Researcher: The target is a C2 domain-containing protein from Mortierellaceae.

Target sequence: MSHRIKVEVLRARDLKREDGILGKNDPYVELSIGHKLLGGQKHKTATHKNQTGDVEFGESFEFDAKASDDLKVKVYDDDLVSDDDIGHTKIPLDSLFEANQIQQWYQIGEGSKVRGQIELRLSVLQ

Starting minibinder: SEALRRRLRELQALNQRLNRKYEYNNEQAARARRQGRDSEAEKRRFQRRKEELQRELAENQRQYTEVLAEFRALRAA

Modelled complex:
């Protein structure tokens, strides 16, 4: 059974460029549940220009979700021509539905490479 | 199973402790920089600590995923 949840994208820290070189980028965060081609849900933050790896987003989005879902989190650099994310993670929602709210830093990466961390707050709504 | 739920809670608690250590290290590095005390040796010490914590956080996240997969499999059975 699905419930309404809120996902707040709070902050990112230590974001790295795609090639691992520290520098300015234009990050935004994409959140999704489900597969895009099967009617999945997707939201994205505004692009934050000229960031040096520490970003405050402060945006929230709502999803319909159940405990068996995973929230996919992808960080993109809007300054790149590639459509590949620069780092990603997948957040299981089991603990959210047990605790009704969680706030946590998550590592984002590509393969075995750590590309930074993102802080999210997730809440069960009615 | 209760044992798996307890393991998941333990892994979450460890994640929180590791993140507090990560923030503390970053705060100490920033303080040293503001105070003009961040020699190249100190910068490298803070960076090595950060990388160690990143490895511990990655392992913690991997273990959580593994235990959660077991937990989900038992609930489906």
């Amino acid at each position: 059974m699905s419930h309404r949840i809120k996902v707040e994208v709070l902050r990112a820290r230590d974001l790295k460029r795609e090639d691992g070189i520290l520098g300015k980028n234009d990050p935004y965060v994409e959140l999704s549940i489900g597969h895009k081609l099967l009617g999945g849900q997707k939201h994205k933050t505004a692009t934050h220009k000229n960031q040096t790896g520490d970003v405050e987003f402060g945006e929230s989005f709502e999803f319909d979700a159940k405990a068996s879902d995973d929230l996919k989190v992808k960080v993109y650099d809007d300054d790149l021509v590639s459509d590949d994310d620069i780092g990603h993670t997948k957040i299981p929602l089991d603990s959210l539905f047990e605790a009704n709210q969680i706030q946590q830093w998550y590592q984002i990466g590509e393969g075995s490479k750590v590309r930074g961390q993102i802080e999210l707050r997730l809440s069960v709504l009615q | 199973s209760e044992a798996l739920r307890r393991r998941l809670r333990e892994l979450q608690a460890l994640n929180q402790r590791l993140n507090r250590k990560y923030e503390y290290n970053n705060e100490q590095a920033a303080r040293a920089r503001r105070q003009g005390r961040d020699s190249e040796a100190e910068k490298r010490r803070f960076q090595r600590r950060k990388e160690e914590l990143q490895r511990e956080l990655a392992e913690n996240q991997r273990q959580y995923t593994e235990v959660l997969a077991e937990f989900r499999a038992l609930r489906a059975a």

All structures and binding outcomes here are computed predictions, not measurements.

What happens in the first trial, when the binder changes Tyr22 to Gln and Leu57 to Asn?

Modeller: The variant underperforms the starting design in silico, so the start remains the baseline. Tyr22, on the binder's first helix, lies against target Arg13, Asp14 and Gln117 and hydrogen-bonds to Asp14. Leu57, on the second, touches target Gln107. The polar replacements may pack less well, but the variant has no reliable pose to show it.

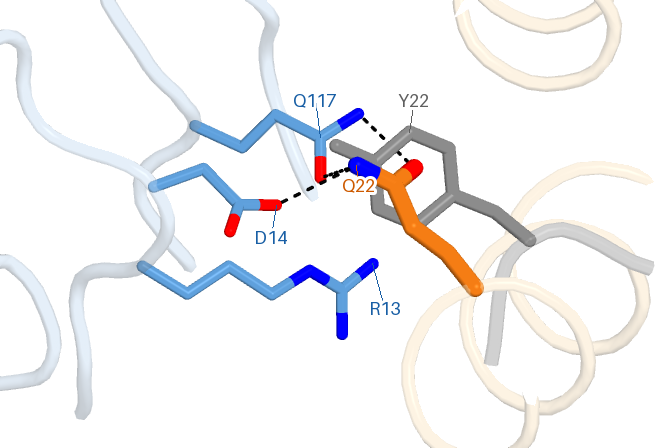
Tyr22 to Gln, with the old side chain gray, the new one orange, and target Arg13, Asp14 and Gln117 blue. Here and below, any dashes link polar atoms that lie close in one sampled model; some don't hold up in repeat predictions, and the text doesn't count them.

Researcher: What about Arg5 to Glu with Asn15 to Glu, both on the binder's first helix?

Modeller: That pair underperforms the baseline by a wide margin. Arg5 forms a salt bridge with target Glu98, and Asn15 hydrogen-bonds to target Gln104. Reversing the charge at position 5 could turn attraction into repulsion, though the new contacts are uncertain and neither change is isolated.

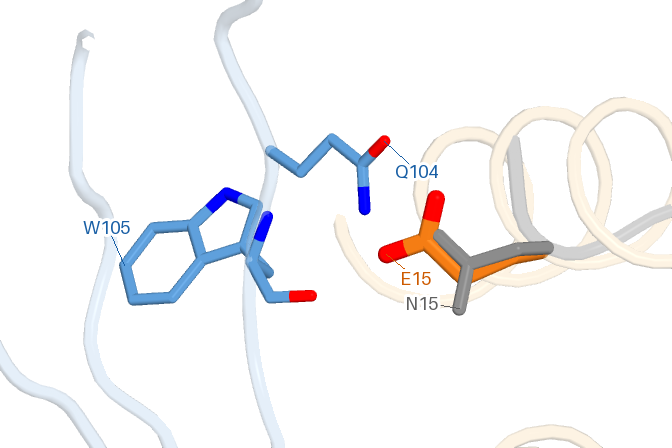
Asn15 to Glu, beside target Gln104 and Trp105.

Researcher: How does the binder fare with Tyr22 to His and Ala58 to Tyr?

Modeller: It underperforms in silico. Histidine may not reproduce tyrosine's packing or its hydrogen bond to target Asp14. Ala58 only grazes target Gln107, and a large ring might crowd that spot. With no dependable placement of the binder, both ideas remain inferences.

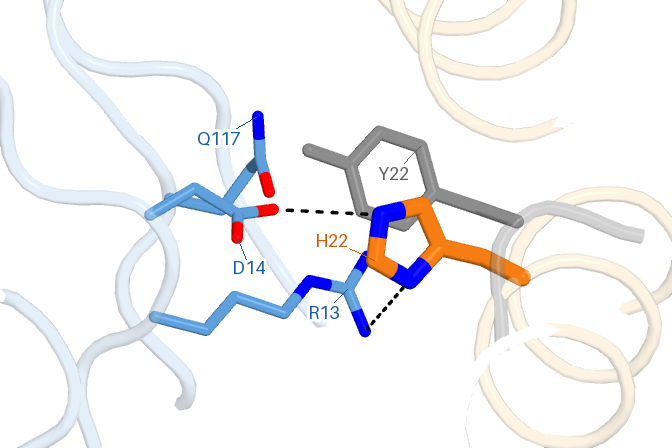
Tyr22 to His, near target Arg13, Asp14 and Gln117.

Researcher: And Lys50 to His with Gln61 to Arg, on the binder's second helix?

Modeller: Together they underperform heavily. Lys50 makes a salt bridge with target Asp14, which a mostly neutral histidine is unlikely to keep. Gln61 hydrogen-bonds to target Thr89 and the Gln107 backbone, where arginine may be too long. The variant's pose is too uncertain to check either explanation.

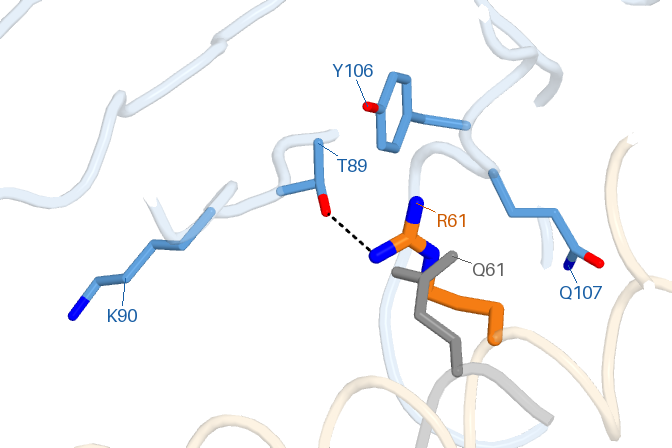
Gln61 to Arg, with target Thr89, Lys90, Tyr106 and Gln107.

Researcher: What does Leu68 to Ala do, farther along that helix?

Modeller: It greatly outperforms the baseline in silico and replaces it. Alanine still rests against target Pro92 and Asp94. Elsewhere, binder Leu8 reaches target Ser95, and binder Asn15 and Asn26 gain hydrogen bonds to the target's Trp105 backbone and Asp14, respectively, although binder Lys50 loses its packing on Asp14. The smaller side chain probably lets both helices settle more snugly.

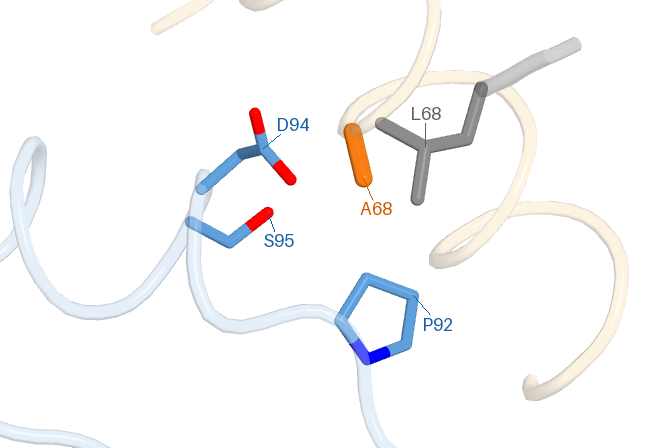
Leu68 to Ala, facing target Pro92, Asp94 and Ser95.

Researcher: With Ala68 in the binder, what follows from Ala58 to Asn and Arg75 to His?

Modeller: This variant substantially underperforms. Asn58 picks up contact with target Val114, but His75 keeps neither arginine's salt bridge to target Asp94 nor its contact with target Ala67. Binder Leu8, Asn26 and Gln54 also lose contacts. The missing charge pair is a plausible contributor.

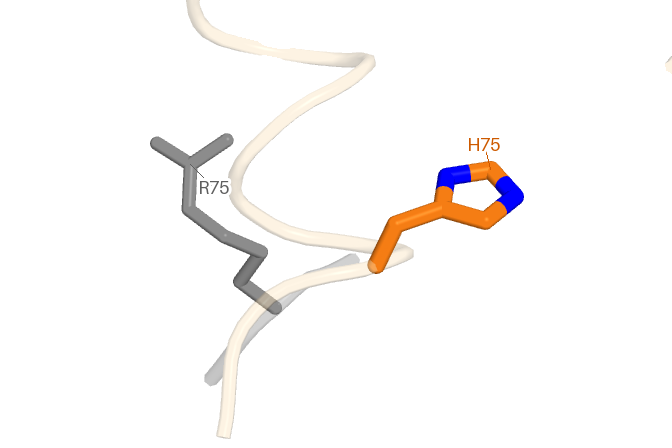
Arg75 to His, with the old binder overlaid on the new pose and no target residue near enough to draw.

Researcher: Suppose the binder takes Asn15 to Gln and Arg72 to Lys.

Modeller: In silico, it underperforms by a lot. Gln15 retains the contacts with target Gln104 and Trp105. Arg72 forms salt bridges with both target Asp70 and Asp94, whereas lysine keeps only the Asp70 bridge while still touching Asp94. Arginine's broad charged group may span two carboxylates better, but contacts also disappear at binder positions 22, 26 and 57.

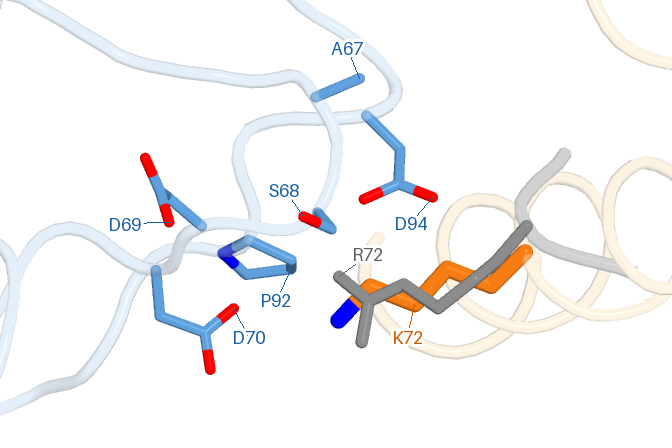
Arg72 to Lys, among target residues including Ser68, Asp70 and Asp94.

Researcher: What about binder Glu23 to Lys and Leu57 to Ile?

Modeller: The combination strongly underperforms the baseline. Glu23 pairs with target Arg13, while Lys23, sharing that arginine's charge, finds no stable partner. Ile57 gives up leucine's contact with target Gln107 and only brushes target Arg13 and Trp105, perhaps because branching near the backbone puts its bulk in a less useful place.

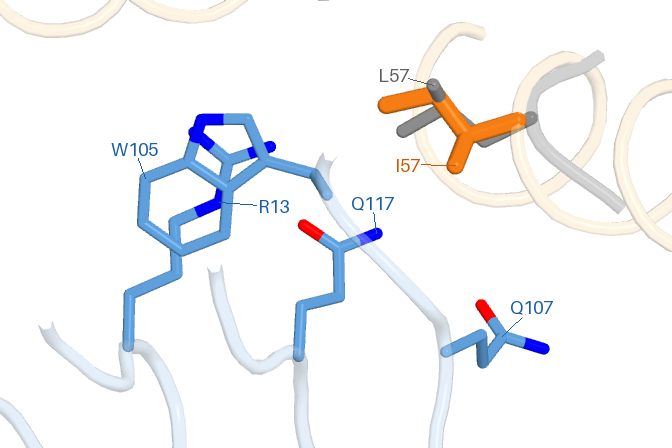
Leu57 to Ile, with target Arg13, Trp105, Gln107 and Gln117.

Researcher: How does binder Asn15 to Asp do?

Modeller: It underperforms in silico. Aspartate still touches target Gln104 but loses the hydrogen bond to the target's Trp105 backbone, and binder Asn26, Gln54 and Leu57 lose contacts too. Replacing a neutral amide with a charge may shift how the binder sits.

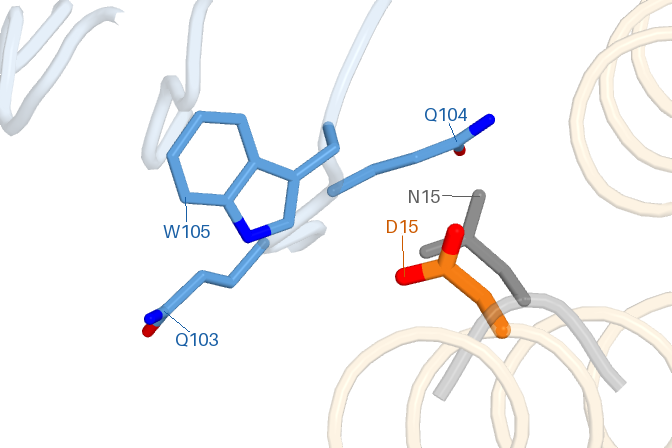
Asn15 to Asp, alongside target Gln103, Gln104 and Trp105.

Researcher: And binder Asn15 to Asp together with Leu57 to Phe?

Modeller: This pair outperforms the baseline, and both changes carry forward. Where leucine touches only target Gln107, phenylalanine also reaches target Trp105 and Gln117. Asp15 makes the Trp105 backbone hydrogen bond here, so aspartate does not rule it out. Since Asp15 alone underperforms, the gain points to Phe57, whose flat ring probably covers this surface more fully.

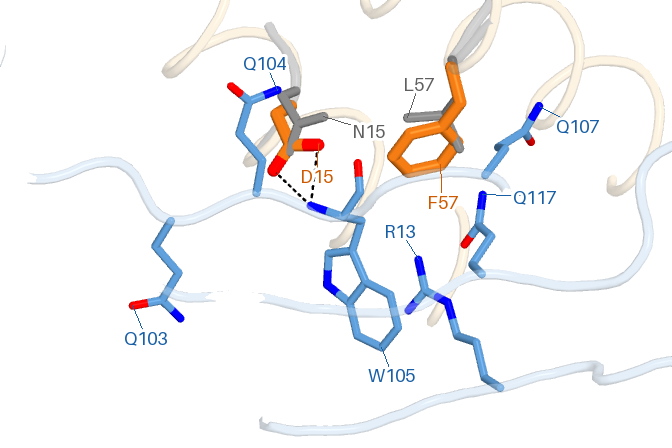
Leu57 to Phe and Asn15 to Asp, with target Arg13, Gln104, Trp105, Gln107 and Gln117.

Researcher: From there, what do binder Leu8 to His and Ala68 to Arg give?

Modeller: A design that underperforms severely in silico. Leu8 contacts target Ser95, and Ala68 sits against target Pro92 and Asp94. No trustworthy pose emerges, but crowding by arginine would fit the earlier preference for alanine over leucine. His8 may also contribute.

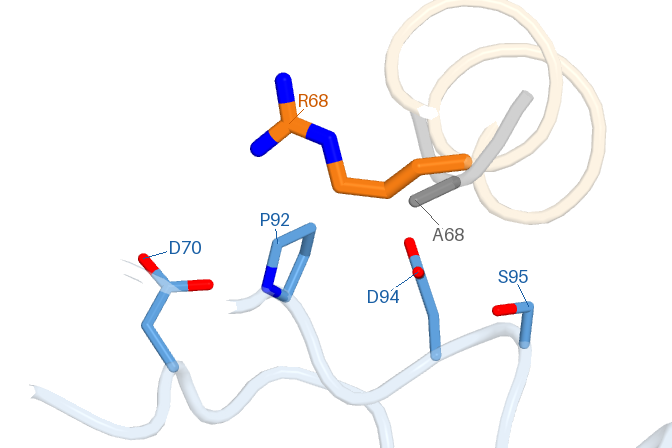
Ala68 to Arg, near target Asp70, Pro92, Asp94 and Ser95.

Researcher: What about Arg75 to Leu, near the end of the binder's second helix?

Modeller: That change underperforms the baseline. Leucine has no lasting target contact, so the salt bridge to target Asp94 and the contact with target Ala67 vanish. Binder Gln12 gains contact with target Ile102, apparently too little to compensate. This suggests a preference for a long, positive side chain at position 75.

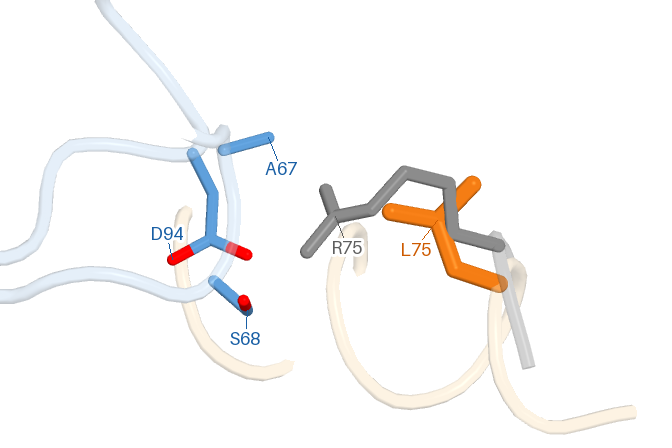
Arg75 to Leu, with target Ala67, Ser68 and Asp94.

Researcher: How do binder Gln54 to Lys and Arg72 to Lys compare?

Modeller: They underperform by a large margin in silico. Gln54 touches target Val114 and hydrogen-bonds through its backbone to target Gln107. Lys54 trades these for a salt bridge with target Asp14, but sits near the positive target Lys16, which may repel it. Lys72 keeps the bridge to target Asp94 while losing the links to target Asp70 and Ser68. Either change could be costly.

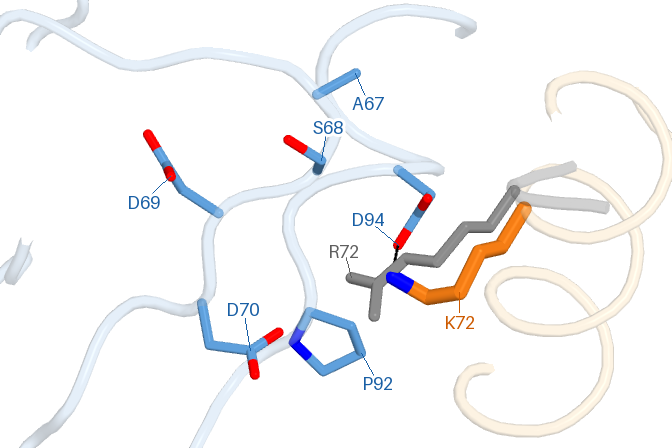
Arg72 to Lys, beside target residues including Ser68, Asp70 and Asp94.

Researcher: What happens with binder Tyr22 to Val and Gln54 to Ala?

Modeller: The result greatly underperforms. Val22 touches only target Arg13, losing target Asp14 and Gln117. Ala54 just skims target Gln107 and Gln117, without glutamine's backbone hydrogen bond or its contact with target Val114. The shorter side chains probably leave this region poorly covered.

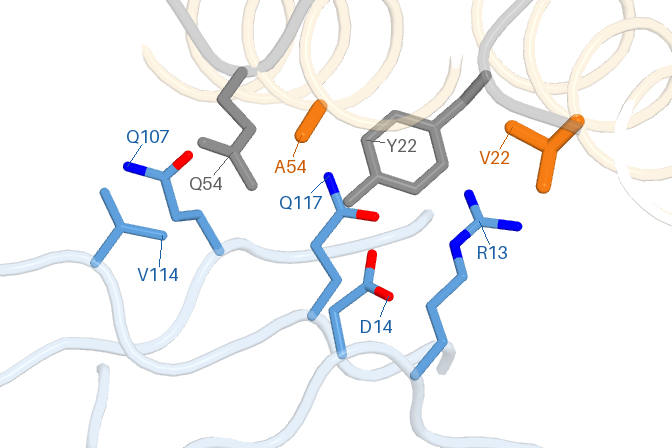
Tyr22 to Val and Gln54 to Ala, with target Arg13, Asp14, Gln107, Val114 and Gln117.

Researcher: And binder Glu23 to Gln?

Modeller: It roughly matches the baseline in silico and is not kept. In this baseline, Glu23 forms a salt bridge with target Arg11, whereas glutamine only brushes target Arg13. That bridge appears dispensable, so the earlier trial with Lys23 may reflect the reversed charge or the accompanying Ile57.

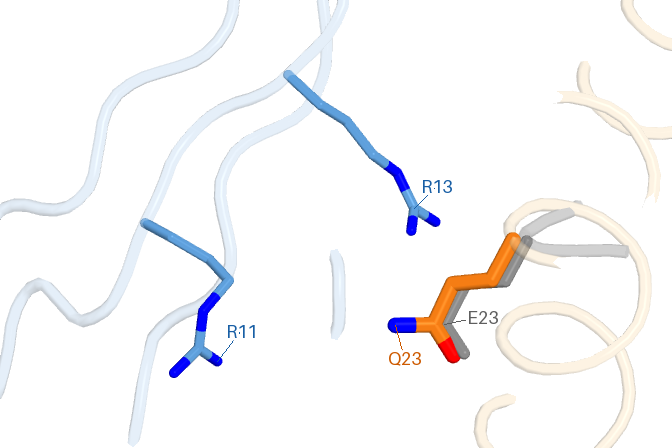
Glu23 to Gln, near target Arg11 and Arg13.

Researcher: What about Asp15 to His and Asn26 to Arg, on the binder's first helix?

Modeller: These outperform the baseline in silico, and both are kept. His15 preserves the contact with target Gln104 and the hydrogen bond to the target's Trp105 backbone, and adds packing against Trp105. Asn26 hardly reaches target Asp14, but arginine lies against target Arg13 and Asp14 and forms salt bridges with target Asp14 and Asp54. The ring and the longer, charged side chain could each help, and this trial cannot separate them.

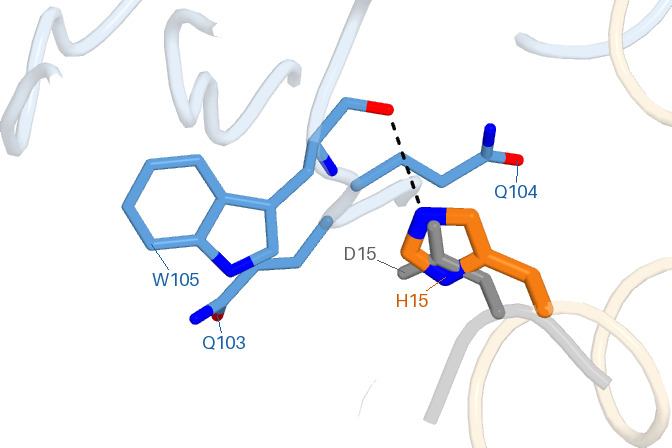
Asp15 to His, beside target Gln103, Gln104 and Trp105.

Researcher: How does that binder respond to Arg72 to Asn and Arg75 to Ile?

Modeller: It underperforms sharply. The arginines supply salt bridges to target Asp70 and Asp94 and touch the target loop at Ala67 and Ser68. Asn72 only grazes Asp94, and Ile75 has no consistent partner. New first-helix contacts with target Glu98 seem unable to make up for the lost charge pairing.

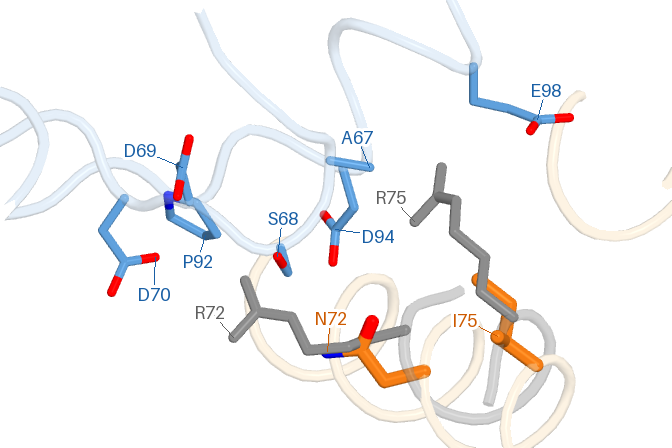
Arg72 to Asn and Arg75 to Ile, with target residues including Ala67, Ser68, Asp70, Asp94 and Glu98.

Researcher: And binder His15 to Asp with Tyr64 to Ala?

Modeller: The variant is about level in silico, so the baseline stays. Asp15 loses the packing against target Trp105, and Ala64 loses tyrosine's hydrogen bond and close contact with target Gln104. Meanwhile, binder Phe57 regains target Trp105, and binder Gln12 and Gln61 hydrogen-bond to the target's Gln103 backbone and Thr89, respectively. These gains may offset the losses.

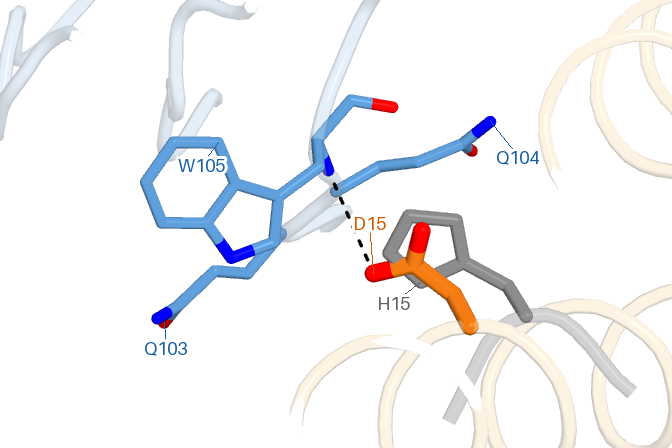
His15 to Asp, alongside target Gln103, Gln104 and Trp105.

Researcher: Which design is best overall?

Modeller: The one carrying Asn15 to His, Asn26 to Arg, Leu57 to Phe and Leu68 to Ala. It far outperforms the start in silico, and its interface is confidently predicted.

Its sequence: SEALRRRLRELQALHQRLNRKYEYNREQAARARRQGRDSEAEKRRFQRRKEELQREFAENQRQYTEVAAEFRALRAA

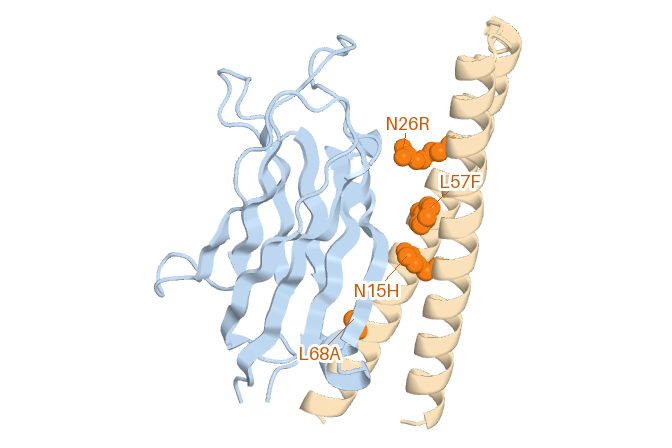
The whole final complex, with the target pale blue, the binder pale orange, and side chains that differ from the start as orange spheres.

Researcher: What does this target want from a binder?

Modeller: The predictions most clearly favor a small alanine at binder position 68, against target Pro92 and Asp94, and an aromatic ring at 57, against target Gln107 and Gln117. They also favor arginines at binder positions 72 and 75, facing the acidic patch of target Asp70 and Asp94, although only 75 is varied alone.

Paired changes give more tentative support to binder Tyr22, Arg26 and Lys50 around target Asp14, binder His15 against target Gln104 and Trp105, and binder Gln54 and Gln61 along target Gln107. The same holds for binder Arg5 and Leu8, by target Glu98 and Ser95. Binder Glu23 tolerates glutamine, and binder Tyr64 may be replaceable.

For predicted binding, avoid bulk at binder position 68, shorter side chains at 22, loss of the arginines at 72 and 75, and charge reversals at 5 or 23.